Designing a minibinder for a DUF4280 domain-containing protein

A surface that mixes greasy side chains with polar groups poses a chemical problem: a binder must cover the first while replacing the hydrogen bonds that the second make with water. Here that surface is formed by strands and loops of a DUF4280 domain-containing protein from an Acidobacteriota bacterium, and the binder has 67 residues and three helices. All structures are computed, so read every binding effect as a prediction rather than a measurement.

Target sequence: MGNFLLNTGSIIMCPHGGLVSHSSTTWTTYRISGRPPMLQTDLYMVSGCPFPSPCTSVQWVTGSTMLVVKGIPVLTVASVGISSSASMIPNGPAIISSTQLGESEPDSFTSINE

Starting binder: SDEFAKMSPAELAATIKIIKAMIKGIKKAIKRLKKMGKSPHIKANIKLYKKKLKMNKKNLKEAKAMQ

Co-folded model of the target and the binder:
Amino acid sequence: MGNFLLNTGSIIMCPHGGLVSHSSTTWTTYRISGRPPMLQTDLYMVSGCPFPSPCTSVQWVTGSTMLVVKGIPVLTVASVGISSSASMIPNGPAIISSTQLGESEPDSFTSINE
Amino acid sequence: SDEFAKMSPAELAATIKIIKAMIKGIKKAIKRLKKMGKSPHIKANIKLYKKKLKMNKKNLKEAKAMQ
């Protein structure tokens, strides 16, 4: 069974309550449950972190091994993201919220080039 | 950065492991992007990830120096 995929409707937070906003860096017509995919190399910014050296960004160490869009892995609920300060020093893991009613990874490797 | 100076030895070691994993992931992302062509969009993403790579390498060097 594949992991649930993330799209622009997905909710991501830093471990301290900061909210993650997504900005697409790769144009695509592909949609996951009607929304653009969240890709591993997109821009993920944190706002509202209360820590003295606040989280400002998330970098993703892993993405889907089963679904890529223009060669870039789509994020899943199992993806490992690191929430980091402005100096890019790790502050803890990104927290992915899931309602479980989304699309899952395909059963075999799938490459979308649209 | 003084963020490393505030860490315990165990915290610093764990952070170094995480930075190494981030460097590996960034290098893989750059390699993947280079295979996609030379459009202005792809070039901008590569430049962004090269900047992230440099910062992570700098942080790794600083963290190791404090061990």

Each trial alters the template, meaning the best design so far, and is compared with it.

The first trial gives the binder two changes, arginine 32 to isoleucine and tyrosine 49 to leucine, and it is predicted to underperform the template badly. In the template, binder Arg32 rests against target Pro73, while binder Tyr49 lies on target Thr41 and hydrogen-bonds to its backbone. Leucine cannot make that bond, but the variant has no reliable placement, and the blame cannot be divided.

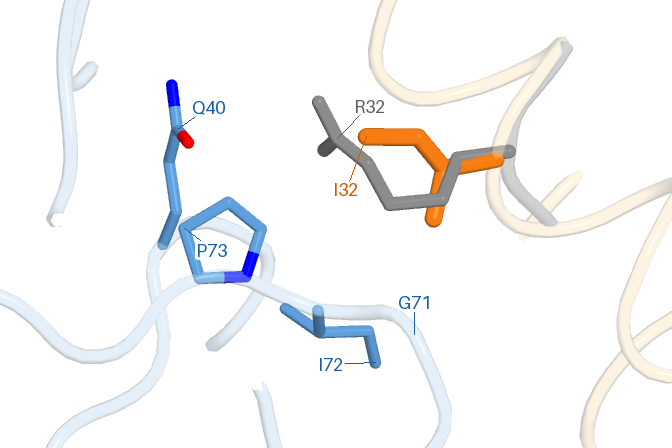
Arginine 32 to isoleucine, overlaid on the template's pose, with the old side chain gray, the new one orange, and target Gln40, Gly71, Ile72 and Pro73 blue. Here and below, any dashes link polar atoms that lie close in one sampled model; only those that persist from model to model count as bonds in the text.

When asparagine 59 to glutamate is included, the binder is expected to fall far behind the template. Binder Asn59 hydrogen-bonds to the backbone of target Ser87, in a loop. Glutamate is longer, charged and unable to donate a hydrogen bond, which may be why no dependable pose emerges.

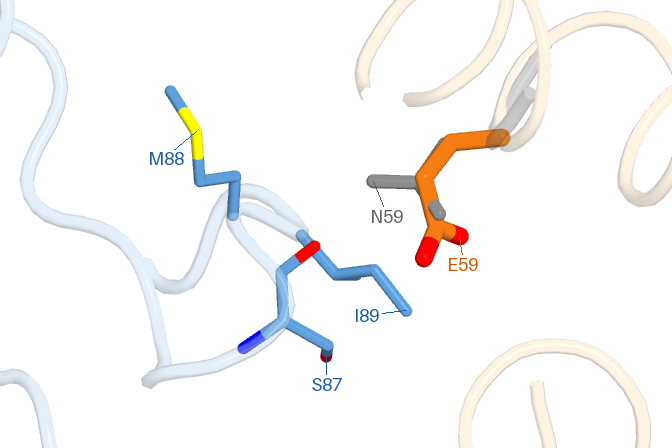
Asparagine 59 to glutamate, overlaid on the template's pose beside target Ser87, Met88 and Ile89.

With phenylalanine 4 to tryptophan in place, predicted binding is weaker than the template's. Either ring, on the binder's first helix, leans against target Ile89, so the extra bulk finds no new partner. Contacts are even gained elsewhere, leaving the decline unexplained.

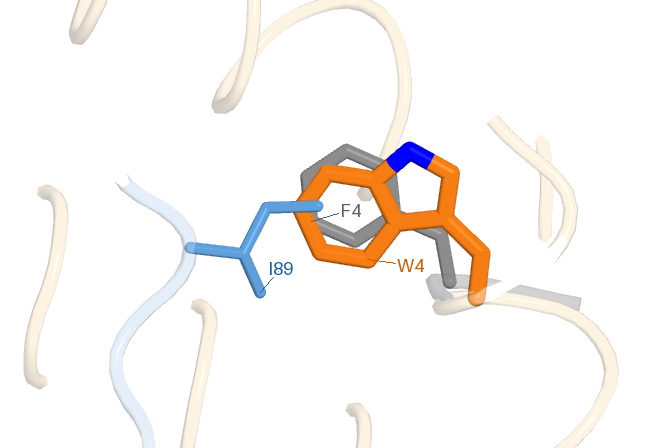
Phenylalanine 4 to tryptophan, beside target Ile89.

Modelled engagement of the target by the isoleucine 18 to tyrosine variant wanes sharply. Binder Ile18, on the second helix, covers target Ile82 and Pro90. Tyrosine keeps both and reaches target Gly92, while binder Glu3 loses its hydrogen bond to target Ser87. A large ring with a polar tip may fit this nonpolar patch poorly, despite touching more.

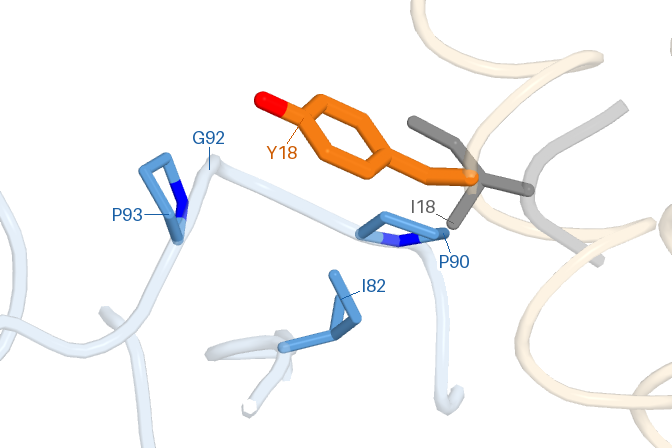
Isoleucine 18 to tyrosine, with target Ile82, Pro90, Gly92 and Pro93.

Once methionine 22 to arginine is present, the binder's predicted hold loosens greatly. Binder Met22, also on the second helix, sits against target Ile82, whereas the variant cannot be placed with confidence. Pressing a charge against a greasy strand residue is probably costly.

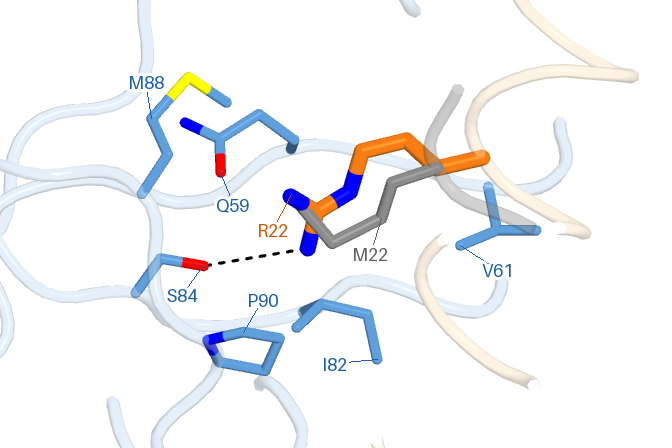
Methionine 22 to arginine, with target Gln59, Val61, Ile82 and Met88.

Next is the binder carrying lysine 52 to arginine, which is predicted to outperform the template by far. Both side chains reach from the third helix to lie along target Met88. Elsewhere, the backbone of binder Met22 gains a hydrogen bond to target Gln59, binder Ile26 meets that same glutamine, and binder Met36 reaches target Thr26, although binder Glu3 loses its bonds to target Ser85 and Ser87. Arginine's broad, flat tip may help the helices settle more favorably. This variant becomes the template.

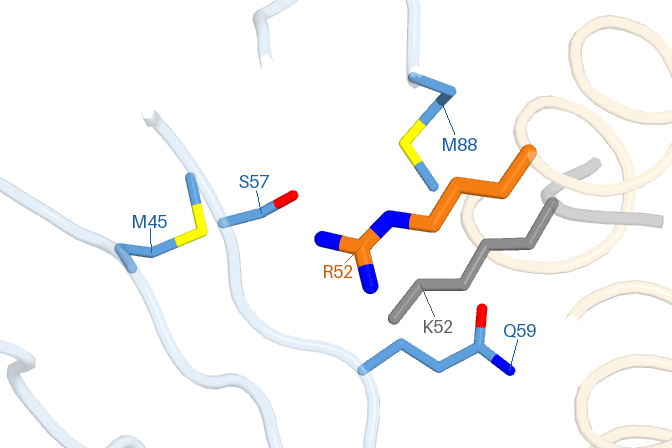
Lysine 52 to arginine, with target Met45, Ser57, Gln59 and Met88.

If alanine 21 to lysine is included, the binder is expected to bind much less well than the template. Either residue, on the second helix, only grazes target Val61, and binder Asn59 loses touch with target Ile89. These contacts do not explain so large a drop.

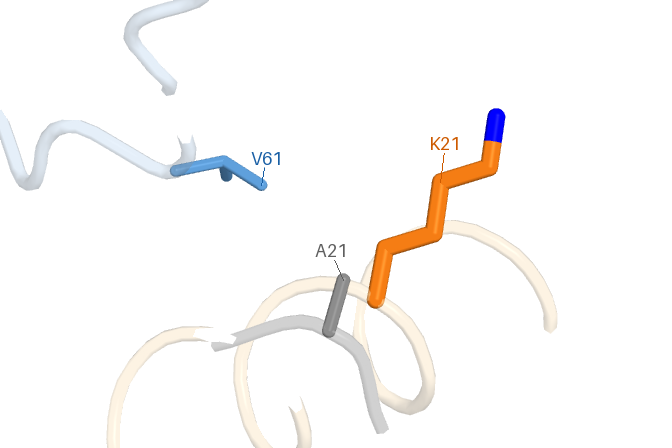
Alanine 21 to lysine, beside target Val61.

With arginine 32 to lysine in place, computed binding is weaker than for the template. This second-helix residue trades its contact with target Pro73 for a hydrogen bond to the backbone of target Gly71, and new contacts form elsewhere. Since the charge is unchanged, arginine's shape against the proline ring may be what matters.

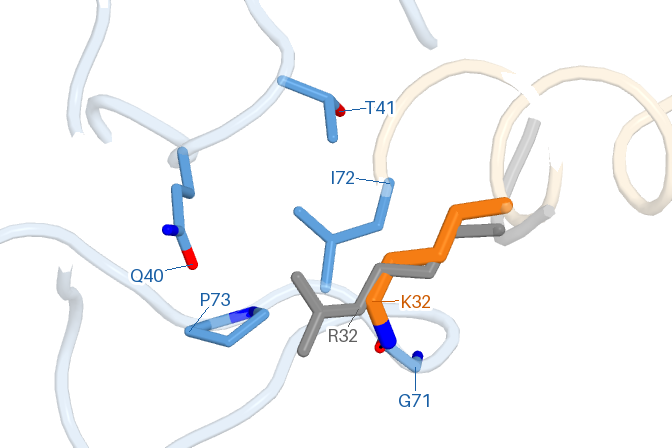
Arginine 32 to lysine, with target Gln40, Thr41, Gly71, Ile72 and Pro73.

Predicted engagement by the asparagine 59 to aspartate variant falls steeply. In the template, binder Asn59 bonds to the backbones of target Ser87 and Met88 and touches target Ile89. Aspartate instead forms a salt bridge with target Lys70, in a different pose. The two side chains are nearly the same size, which suggests that the original loop disfavors a negative charge or needs a hydrogen-bond donor.

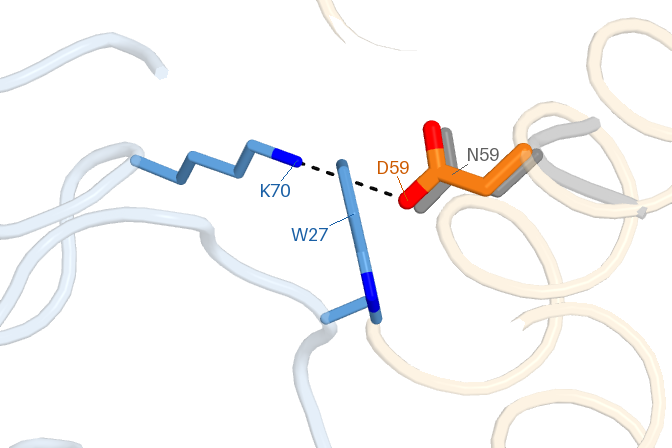
Asparagine 59 to aspartate, with the old binder overlaid on the new pose near target Trp27 and Lys70.

Given serine 1 to glycine and methionine 22 to tyrosine, the binder's modelled hold loosens severely. Binder Ser1 only brushes target Ile89, whereas binder Met22 lies against target Gln59 and Ile82. The variant's pose is uncertain. A rigid ring replacing flexible methionine is the likelier cause, though neither change is tested alone.

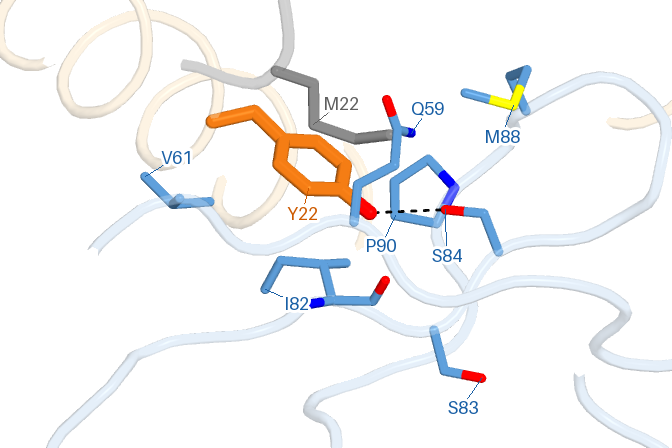
Methionine 22 to tyrosine, with target Gln59, Val61, Ile82 and Pro90.

The binder carrying isoleucine 18 to tyrosine and tyrosine 49 to glutamate is predicted to underperform the template by a wide margin. Binder Tyr18 again reaches target Gly92. Binder Glu49 still touches target Thr41 but lacks tyrosine's bonds to the backbones of target Thr41 and Asp42. The pose shifts, undoing the contacts with target Gln59 and Thr26 that arrived with binder Arg52. Since Tyr18 alone already fares badly, glutamate's share is unclear.

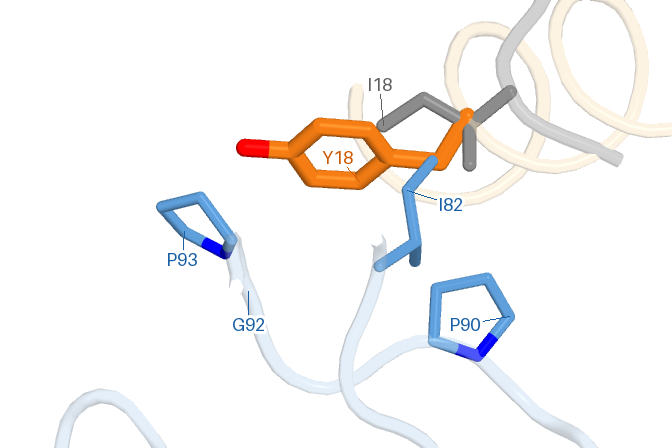
Isoleucine 18 to tyrosine, near target Ile82, Pro90, Gly92 and Pro93.

When isoleucine 26 to serine and isoleucine 42 to valine are included, the binder is expected to outbind the template. On the second helix, binder Ile26 merely leans on target Gln59, while serine hydrogen-bonds to it, a natural pairing of hydroxyl and amide. Binder Tyr49 now touches that glutamine too. Binder position 42 makes no lasting target contact with either side chain, so serine is the plausible but unproven contributor. Both changes enter the template.

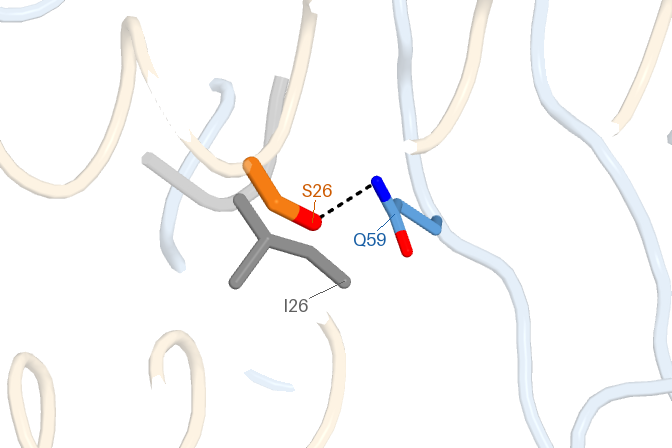
Isoleucine 26 to serine, beside target Gln59.

With histidine 41 to threonine in place, predicted binding is about the same as the template's. Binder His41, on the third helix, skims target Thr25, and threonine sits more fully against it. The closer contact brings no evident benefit, and the template keeps histidine.

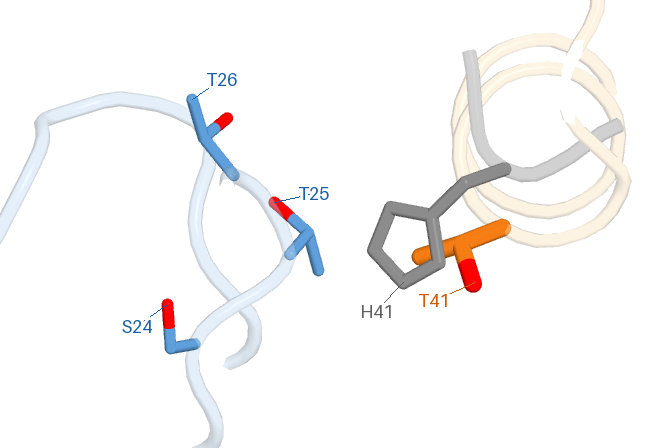
Histidine 41 to threonine, with target Ser24, Thr25 and Thr26.

For the variant with phenylalanine 4 to alanine and methionine 36 to arginine, computed engagement wanes drastically. Binder Phe4 covers target Ile89, and binder Met36 lies against target Thr26 and Ile72. One change removes nonpolar surface and the other adds charge beside an isoleucine, so either could explain why no trustworthy pose is found.

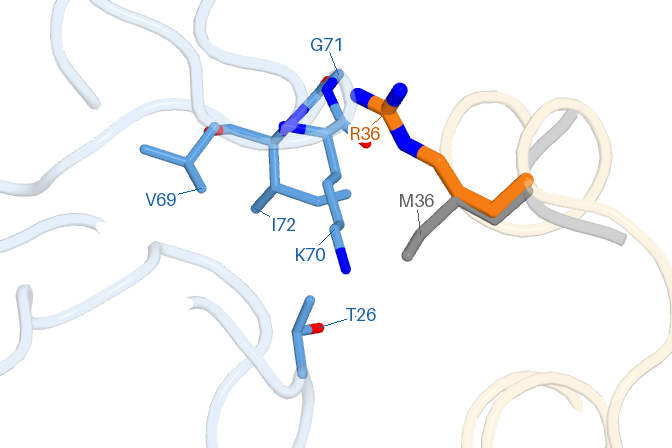
Methionine 36 to arginine, overlaid on the template's pose near target Thr26, Lys70 and Ile72.

Once asparagine 59 to arginine is present, the binder's predicted hold loosens. Arginine keeps the bond to the backbone of target Ser87 and lies against that residue and target Ile89, but loses the bond to target Met88. Being a donor may let it do part of asparagine's job, which the acidic replacements cannot.

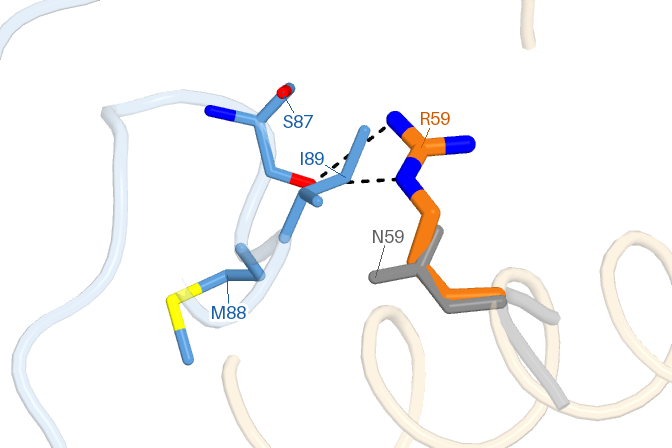
Asparagine 59 to arginine, with target Ser87, Met88 and Ile89.

Now comes the binder carrying glycine 25 to aspartate, which outperforms the template in modelled binding. Binder Gly25, on the second helix, scarcely reaches target Gln59. Aspartate hydrogen-bonds to target Gln40 and Gln59 and rests on target Val61, while binder Arg52 replaces binder Tyr49 against target Gln59. Glutamine amides offer donors to a carboxylate, which probably explains why an acid suits this spot. The change joins the template.

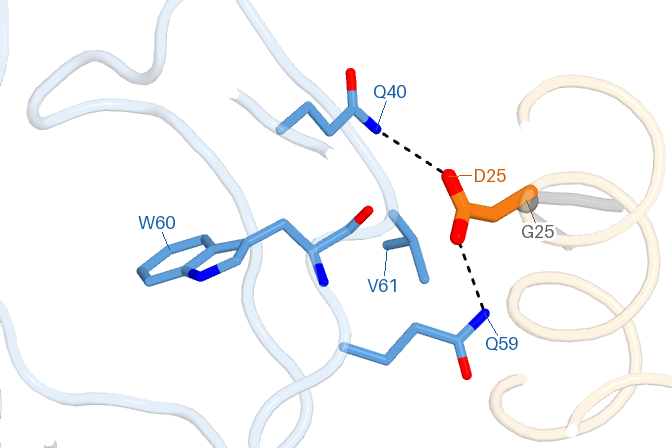
Glycine 25 to aspartate, with target Gln40, Gln59, Trp60 and Val61.

If arginine 32 to lysine and asparagine 59 to leucine are included, the binder is expected to trail the template by far. Binder Arg32 now lies along target Ile72 and Pro73, and binder Asn59 bonds to the backbones of target Ser87 and Met88. The variant lacks a reliable pose. Leucine cannot form those bonds, which may compound the cost seen earlier with lysine.

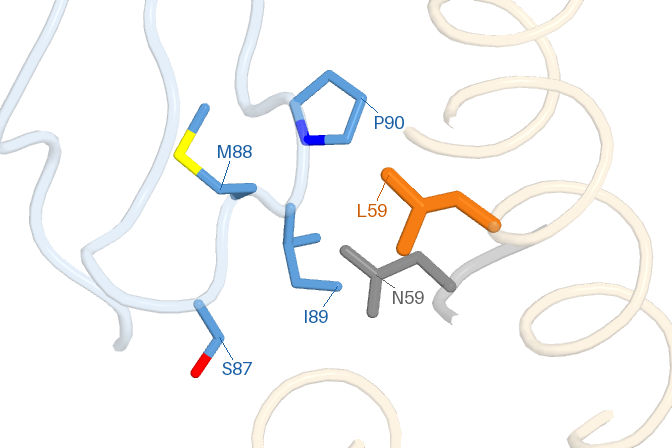
Asparagine 59 to leucine, with target Ser87, Met88, Ile89 and Pro90.

With arginine 32 to lysine and arginine 52 to tyrosine in place, predicted binding is far weaker than the template's. Binder Arg52 spans target Gln59 and Met88, and a stiff, neutral ring may not follow the same path. The new contacts cannot be read with confidence, however, and the lysine may share the blame.

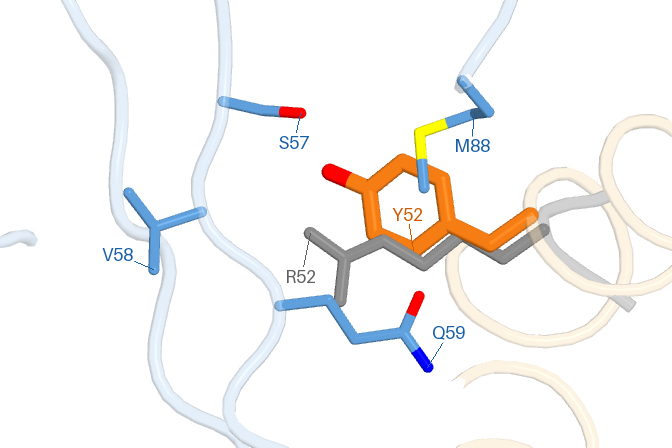
Arginine 52 to tyrosine, overlaid on the template's pose near target Ser57, Val58, Gln59 and Met88.

Given serine 26 to aspartate and arginine 52 to valine, the binder's computed hold slackens greatly. Both original residues meet target Gln59, and the variant has no convincing placement. Valine may be too short to stand in for arginine, and a second acid beside binder Asp25 may be unfavorable, but the effects cannot be separated.

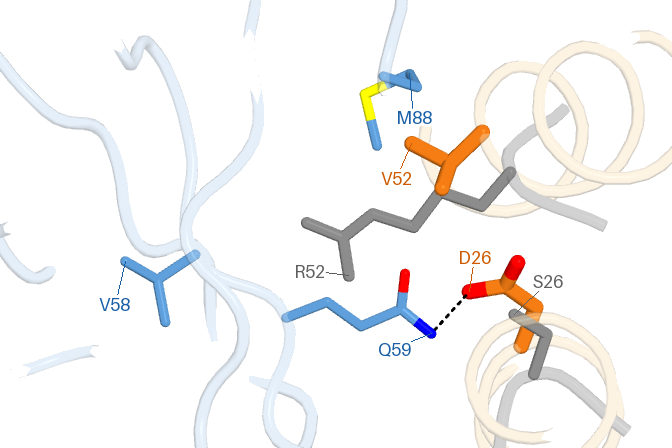
Arginine 52 to valine and serine 26 to aspartate, with target Val58, Gln59 and Met88.

The best design overall carries glycine 25 to aspartate, isoleucine 26 to serine, isoleucine 42 to valine and lysine 52 to arginine. It is predicted to bind far better than the starting binder, and its interface is modelled with confidence.

Final binder: SDEFAKMSPAELAATIKIIKAMIKDSKKAIKRLKKMGKSPHVKANIKLYKKRLKMNKKNLKEAKAMQ

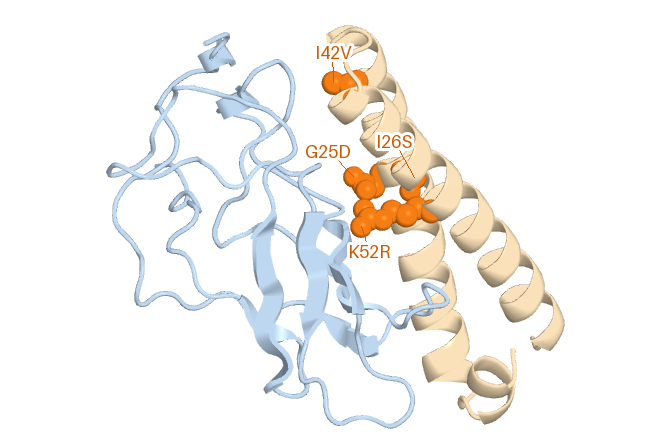
The whole final complex, with the target pale blue, the binder pale orange and the changed side chains as orange spheres.

Against this target, the predictions favor nonpolar side chains over the greasy patch of target Ile82, Ile89 and Pro90, supplied by binder Phe4, Ile18, Ile19 and Met22. Beside that patch, they favor short hydrogen-bonding partners for the glutamines: binder Asp25 for target Gln40 and Gln59, and probably binder Ser26 for the latter. Arginine is preferred to lysine both at binder position 52, across target Gln59 and Met88, and at binder position 32, against target Ile72 and Pro73. Binder position 59 does best with asparagine, a small neutral amide that bonds to the backbones of target Ser87 and Met88.

On the binder, the predictions argue against tryptophan at 4, tyrosine at 18, positive charge at 21 or 22, and acids at 59. Binder Met36 and Tyr49 also seem worth keeping, though the evidence is weaker because each is replaced only alongside another change.